The target is a SpoIIAA-like protein from Bacteroidota.

Target sequence: MQRIFENSTLILDYDEEQSLIIQRWFGELTEEVYKKNMNILVEWVMKLPPVHFNIVYPNLMFTITPDLQEWTVENVFFPTKHKGLQKAAFIVPQEVFDQLIVEFLSIEQTMEENQNLFETKYFTSEKEAYLWFSEV

Starting nanobody, numbered sequentially rather than by an antibody scheme: EVQLVESGGGVVQPGGSLRLSCVASRILSDDDYMAWYRQTPGNQRDWLATILSFGSTDYADSVKGRFTVSRDNAKNTVYLQMNSLRPEDTALYYCRDFTNSYWGQGTLVTVSS

Here is the predicted structure of the unmutated complex.
């Protein structure tokens, strides 16, 4: 595991053997900080060998608006689609996970409009995410 | 093989200033991400400041307003200007090249009352 980036709102770690980037989002996020951080992630994804897996610790206090999601698709997902991302696991606290299950229908519709480029799932631990990555 | 050499550490009184330098053995460009960390005995290295593409900078809360990171690509050098130094700033200071995953050897800063 190698630390490849760190600032006041984002830590990126890379594991070449597992083909994995771990993203840790924290601190005071604004739309402009989100975009700057995502551009840094894109630069790393383009420089590294293909990275198949992501683990994401999201900033729970920051909401991605529909306009920002569209920006993300155009500036992050499309430019990097050839780099081989297969699965992205979001690690959230149990209470957030339980809330997502209760609001399943509204969340499901938003997620389906975003992408068929790679799979996403929510978990409460990294161990569960690693098990999911190993499923063919 | 990339090497980073930090210098400019020394002994300074509280409230004083120091300027640290980090000279790279390779050509630095505006695309390179460089950072400063510090370490006290028995602890992990603490992130202090990062200089991004095209000179954008970011700082840890503990040093914001007192420390300034900059670069001079013509000299292959990154700087850390340290002002209003405090005893808790006493540490071994490291330069990091994120682009090539290298650390410098460190330069010691001692702030003594």
């Amino acid at each position: 595991m190698q630390r490849i980036f760190e600032n006041s709102t984002l830590i990126l770690d890379y594991d070449e053997e597992q083909s994995l980037i771990i993203q840790r989002w924290f601190g005071e996020l604004t739309e402009e900080v989100y975009k700057k951080n995502m551009n840094i992630l894109v630069e790393w994804v383009m420089k590294l060998p293909p990275v198949h897996f992501n683990i994401v610790y999201p900033n729970l206090m920051f909401t991605i608006t529909p306009d920002l999601q569209e920006w993300t698709v155009e500036n992050v997902f499309f430019p990097t689609k050839h780099k081989g991302l297969q699965k992205a696991a979001f690690i959230v606290p149990q209470e957030v996970f339980d809330q997502l299950i209760v609001e399943f229908l509204s969340i499901e519709q938003t997620m389906e409009e975003n992408q068929n480029l790679f799979e996403t799932k929510y978990f409460t631990s990294e161990k569960e995410a690693y098990l999911w990555f190993s499923e063919v | 093989e990339v090497q980073l050499v930090e210098s400019g550490g020394g002994v300074v009184q509280p409230g004083g200033s120091l300027r640290l330098s980090c000279v790279a053995s390779r050509i630095l460009s505006d695309d390179d991400y460089m950072a400063w960390y510090r370490q006290t005995p028995g602890n992990q290295r603490d992130w202090l400041a990062t200089i991004l593409s095209f000179g954008s900078t970011d700082y840890a809360d503990s040093v914001k307003g007192r420390f300034t990171v900059s670069r001079d690509n013509a000299k292959n050098t990154v700087y850390l200007q340290m002002n209003s130094l405090r005893p808790e700033d006493t540490a071994l200071y490291y330069c990091r090249d994120f682009t090539n995953s290298y650390w410098g050897q460190g330069t010691l800063v001692t702030v003594s009352s």

All structures and binding effects described here are computed predictions, not measurements.

Design 1 makes two mutations in the binder's CDR3, Thr99→Asp and Ser101→Asp. Thr99 only grazes target Trp44, while Ser101 rests against target Gln2 and hydrogen-bonds to it. The pair is predicted to strengthen binding, and this design becomes the parent for further mutations. Asp99 forms a salt bridge with target Lys47, Asp101 stays against Gln2 without the hydrogen bond, and binder Leu52 gains contact with target Lys36. The new charge pair is the likeliest benefit, though neither mutation is tested alone.

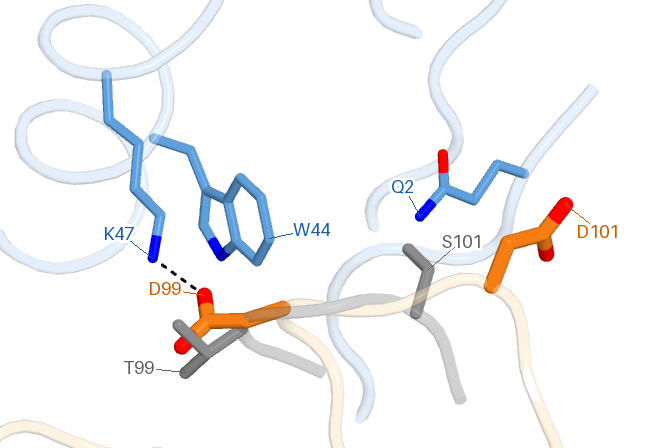
Thr99→Asp and Ser101→Asp, with old side chains in gray, new ones in orange, and target Gln2, Trp44 and Lys47 in blue. Dashes in these pictures mark polar contacts in a single prediction; a bond that most other predictions lack is treated as absent in the text.

Design 2 tries Asp58→Ser in CDR2. Asp58 lies against target Asn7 and hydrogen-bonds to both the backbone and the side chain of target Ser8. The design scores far below the parent. The model cannot place it reliably on the target, so its contacts are unknown. Serine is shorter and uncharged, and probably cannot reproduce the carboxylate's hold on this loop.

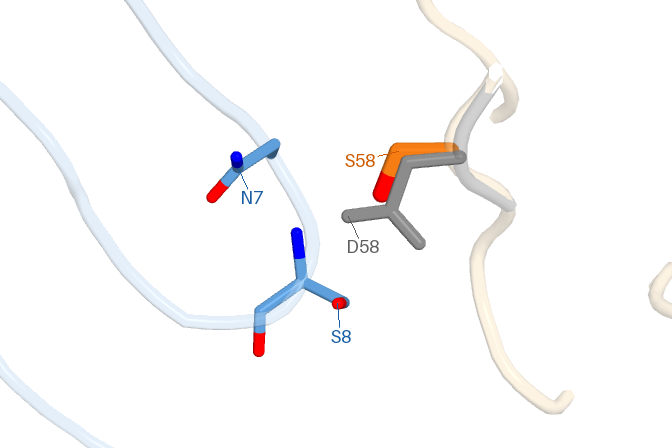
Asp58→Ser laid onto the parent's pose, with target Asn7 and Ser8.

Design 3 combines Asp58→Leu, at the same contact with target Asn7 and Ser8, with Asn100→Gln in CDR3, where the asparagine just brushes target Gln2. By the model, it is much less likely to bind, and no dependable complex emerges. Leucine is roughly aspartate's shape, but its side chain cannot accept hydrogen bonds. That may explain the loss, although Gln100 could contribute.

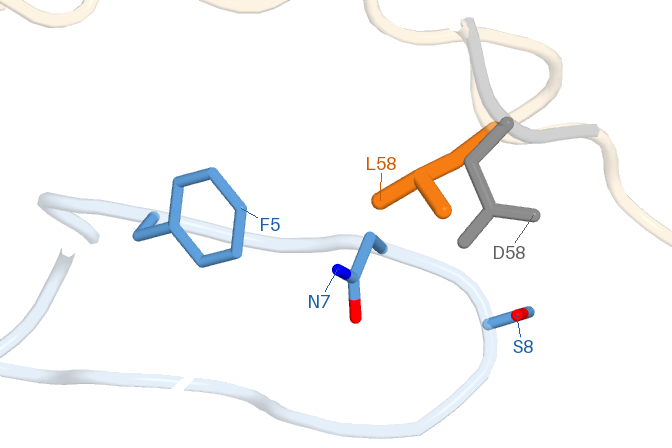
Asp58→Leu overlaid on the parent's pose, with target Phe5, Asn7 and Ser8.

Design 4 carries Leu52→Ile in CDR2, where leucine touches target Phe5, Lys36 and Ile40. The calculation favors the mutation, and it is carried forward. Ile52 keeps only the Phe5 contact, so the contacts do not explain the gain. Perhaps its β-branched side chain steadies the local backbone or fits the ring more comfortably.

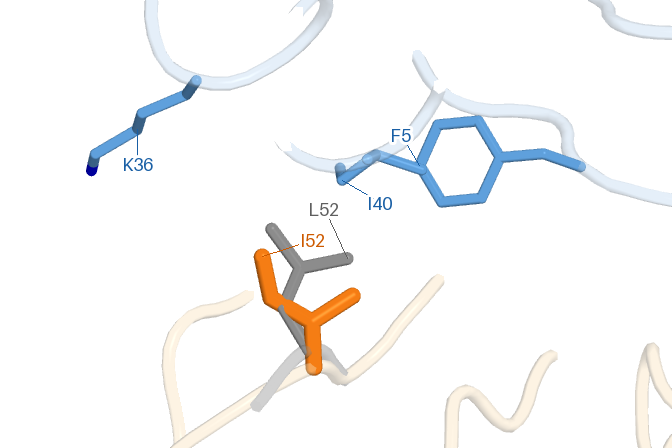
Leu52→Ile with target Phe5, Lys36 and Ile40.

Design 5 introduces Ser53→Gly at a CDR2 position with no lasting target contact. The mutation is predicted to be harmless, scoring about level with the parent, and is not kept. Glycine makes no steady contact either, which suggests that the serine side chain matters little here.

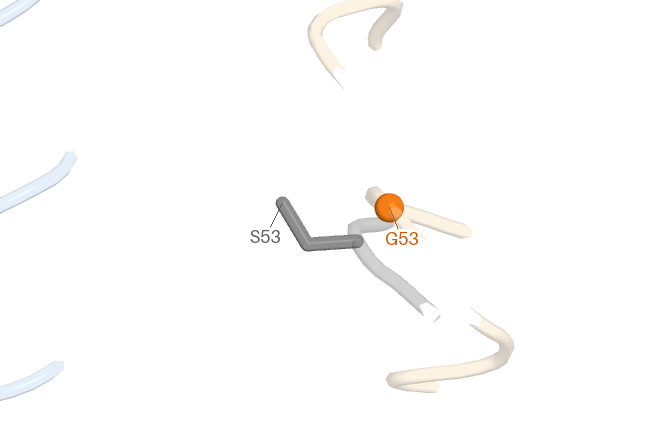
Ser53→Gly, with no target residue near enough to be drawn.

Design 6 pairs Leu28→Ile in CDR1 with Asp58→Glu. Leu28 has no regular partner on the target, whereas Asp58 sits against target Asn7 and Ser8 and hydrogen-bonds to the latter. The design scores below the parent. Ile28 also lacks a partner. Glu58 touches and hydrogen-bonds to Asn7 and forms a salt bridge with target Lys36, and binder Phe98 gains a backbone hydrogen bond to target Gln2. The bonds to Ser8 are gone, however, and the new interactions may not make up for them.

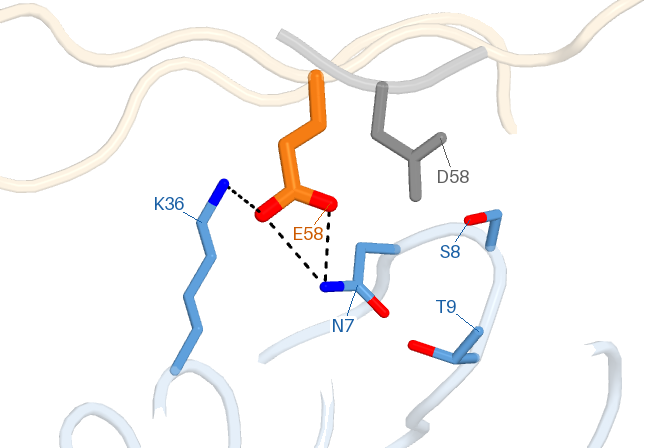
Asp58→Glu with target Asn7, Ser8, Thr9 and Lys36.

Design 7 takes Ser53→Gly, away from the contacts, together with Asp58→Glu, at the target's Asn7–Ser8 loop. The calculation strongly disfavors it. Glu58 hydrogen-bonds to Asn7 and Ser8 and pairs with target Lys36, but misses the Ser8 backbone. Since Gly53 alone is neutral, glutamate is the likely cause: its extra methylene may carry the carboxylate past the spot where that backbone bond forms.

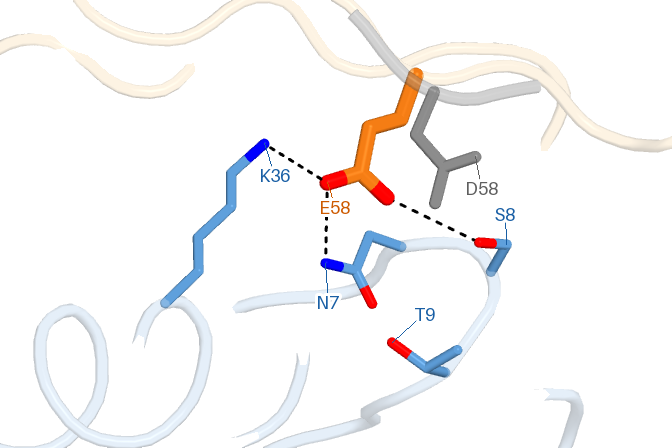
Asp58→Glu in design 7, beside target Asn7, Ser8, Thr9 and Lys36.

Design 8 makes Thr50→Leu in CDR2 and Arg96→Glu in CDR3. Both original residues hydrogen-bond to the target's backbone, Thr50 at Glu6 and Arg96 at Arg3. The mutations are predicted to weaken binding greatly, and the model settles on no trustworthy arrangement. Leucine lacks the hydroxyl, and glutamate replaces a positive donor with a negative acceptor. Either could loosen the hold on the target's strand, and their effects cannot be separated.

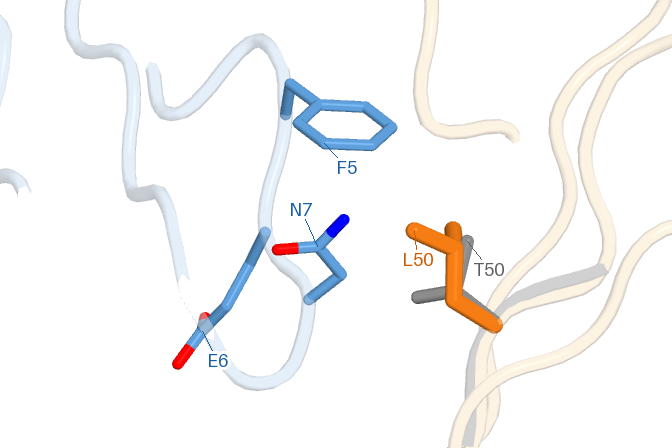
Thr50→Leu laid onto the parent's pose, with target Phe5, Glu6 and Asn7.

Design 9 tests Ser56→Pro in CDR2, where serine makes only glancing contact with target Lys36. This mutation is predicted to be harmful. The Pro56 backbone hydrogen-bonds to Lys36 and binder Thr50 gains contact with target Phe5, so the contacts do not account for the decline. Proline's ring may restrict the loop in an unhelpful way.

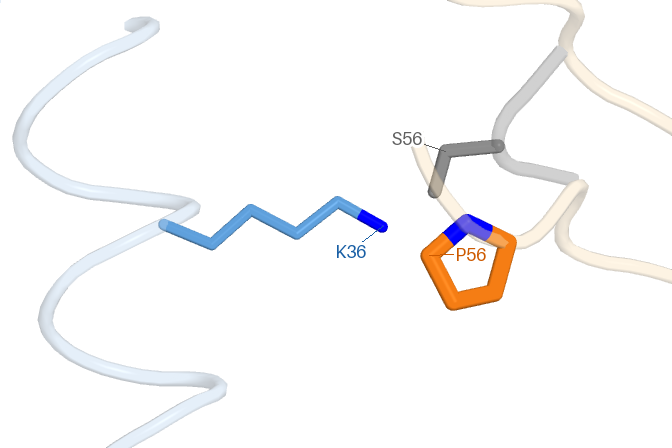
Ser56→Pro with target Lys36.

Design 10 applies Asp58→Trp to the residue that nestles against target Asn7 and hydrogen-bonds to target Ser8. It scores far below the parent, with no reliable placement on the target. The bulky indole probably crowds the loop, and it cannot accept hydrogen bonds as the carboxylate does.

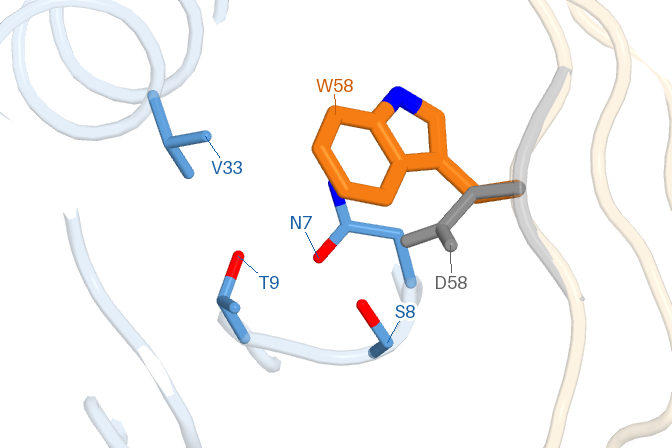
Asp58→Trp superimposed on the parent's pose, with target Asn7, Ser8, Thr9 and Val33.

Design 11 combines Thr57→Ala in CDR2 with Asn100→Ile in CDR3. Thr57 has no persistent target contact, and Asn100 only skims target Gln2. The model rates the design more likely to bind, and it becomes the parent. Ala57 still has no partner and Ile100 still only skims Gln2, leaving the gain unexplained by contacts at these positions. Either mutation might act through the shape of its loop.

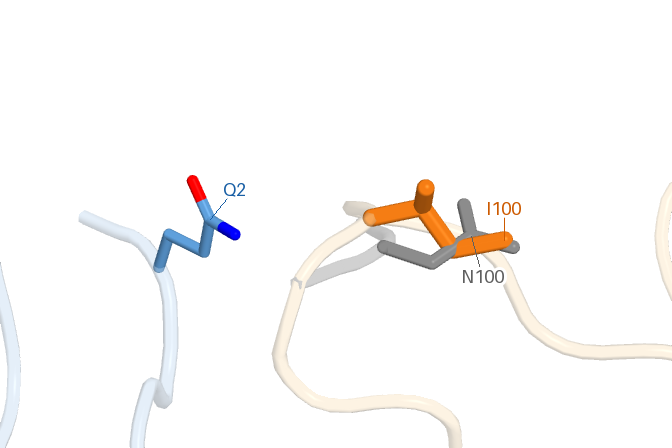
Asn100→Ile with target Gln2.

Design 12 repeats Ser53→Gly and Asp58→Glu on this new parent, in which Ser53 remains out of steady contact and Asp58 still engages target Asn7 and Ser8. Predicted binding is much weaker. As in design 7, Glu58 hydrogen-bonds to Asn7 and Ser8 and reaches target Lys36, but loses the Ser8 backbone. That bond is absent from every glutamate design, suggesting that its geometry matters more than an added salt bridge.

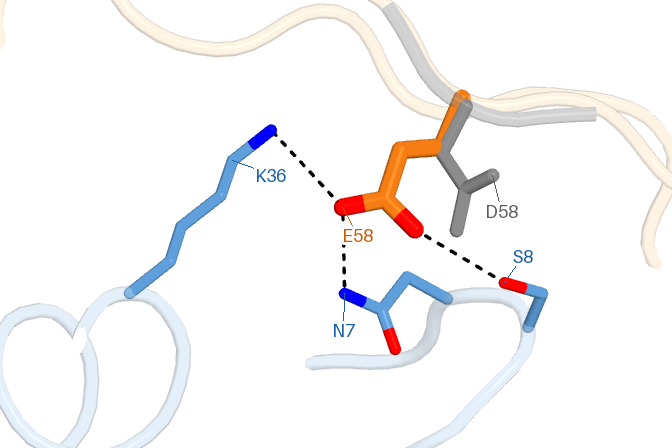
Asp58→Glu with target Asn7, Ser8 and Lys36.

Design 13 makes Tyr33→Phe in CDR1 and Tyr59→Thr in CDR2. Tyr33 leans on target Phe5 and Ile40 and hydrogen-bonds to target Glu43, while Tyr59 lightly touches target Ser8. The calculation disfavors the pair. Phe33 contacts Phe5, Ile40, Glu43 and target Trp44 but has no hydroxyl for the hydrogen bond, and Thr59 makes no steady contact. Depriving Glu43 of its partner is a plausible cost, though the loss of the ring at position 59 may also matter.

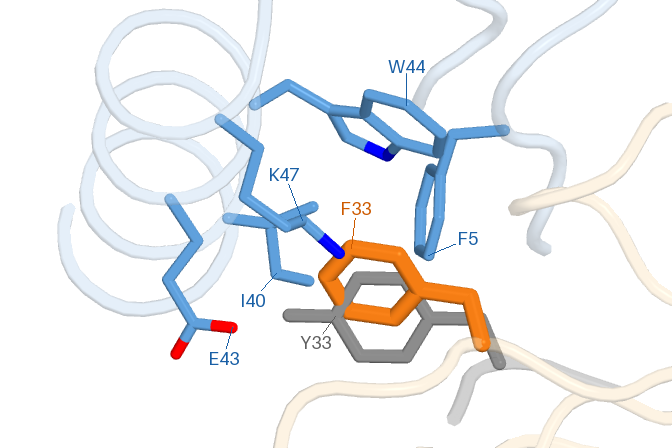
Tyr33→Phe with target Phe5, Ile40, Glu43, Trp44 and Lys47.

Design 14 joins Asp58→Ser with Phe98→Tyr in CDR3. Asp58 holds the target's Asn7–Ser8 loop, and Phe98 lies along target Arg3, Ile4, Phe5 and Glu6, with a backbone hydrogen bond to Gln2. The combination is predicted to be very harmful, and the complex is too uncertain to interpret. Ser58 alone produces a similar drop in design 2, so this says little about tyrosine at position 98.

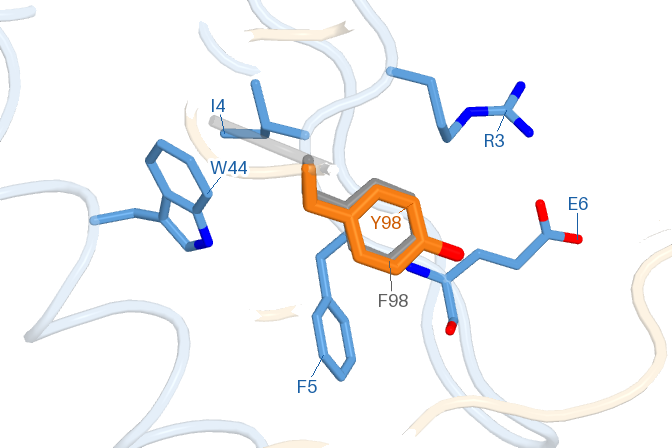
Phe98→Tyr laid onto the parent's pose, with target Arg3, Ile4, Phe5, Glu6 and Trp44.

Design 15 tries Arg96→His in CDR3, where arginine hydrogen-bonds to the backbone of target Arg3. It scores below the parent. His96 hardly reaches Arg3 and the bond is lost, probably because histidine is too short to span the gap.

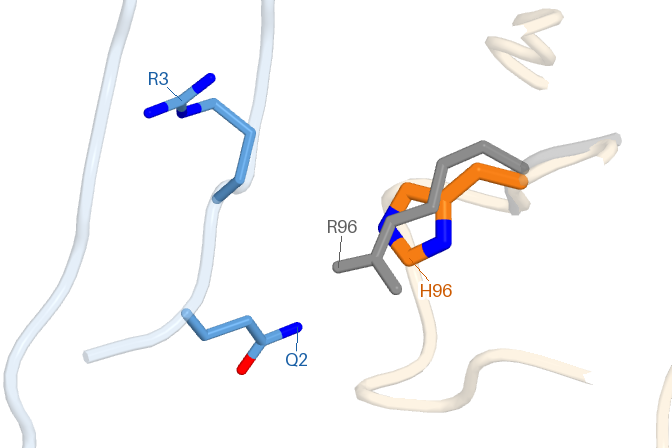
Arg96→His with target Gln2 and Arg3.

The best overall is design 11, which carries Leu52→Ile, Thr57→Ala, Thr99→Asp, Asn100→Ile and Ser101→Asp. It scores far above the starting nanobody, and its interface is predicted with moderate confidence.

Final sequence: EVQLVESGGGVVQPGGSLRLSCVASRILSDDDYMAWYRQTPGNQRDWLATIISFGSADYADSVKGRFTVSRDNAKNTVYLQMNSLRPEDTALYYCRDFDIDYWGQGTLVTVSS

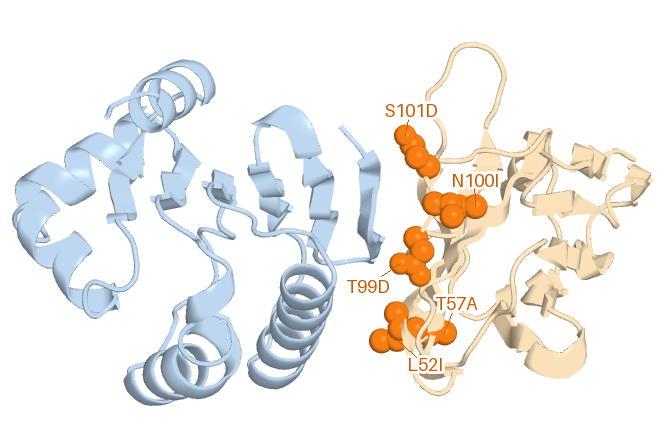
The final complex, with the target in pale blue, the binder in pale orange and the side chains that differ from the start as orange spheres.

The predictions favor a binder that follows the target's strand and loop from Gln2 to Ser8 with well-placed hydrogen bonds, especially to the backbone. The clearest preference is for a short carboxylate, binder Asp58, at target Ser8: every design with serine, leucine, tryptophan or glutamate there scores lower. Binder position 96 favors the long donor arginine over histidine. Binder Thr50 and framework Trp47 bond to the backbone of target Glu6, framework Tyr37 bonds to its side chain, and aromatic Phe98 covers the strand, although none of these is tested alone.

Where that strand meets the target's helix, the favored binder has Tyr33, with a ring for target Phe5 and Ile40 and a hydroxyl for Glu43, and isoleucine rather than leucine at position 52. The binder's acidic Asp99 and Asp101 are favored as a pair, with Asp99 facing target Lys47. Its Ala57 and Ile100 are also favored together, for reasons that remain unclear. The calculations argue against proline at binder position 56, and against giving up existing hydrogen bonds to the target's backbone, even in exchange for a new salt bridge.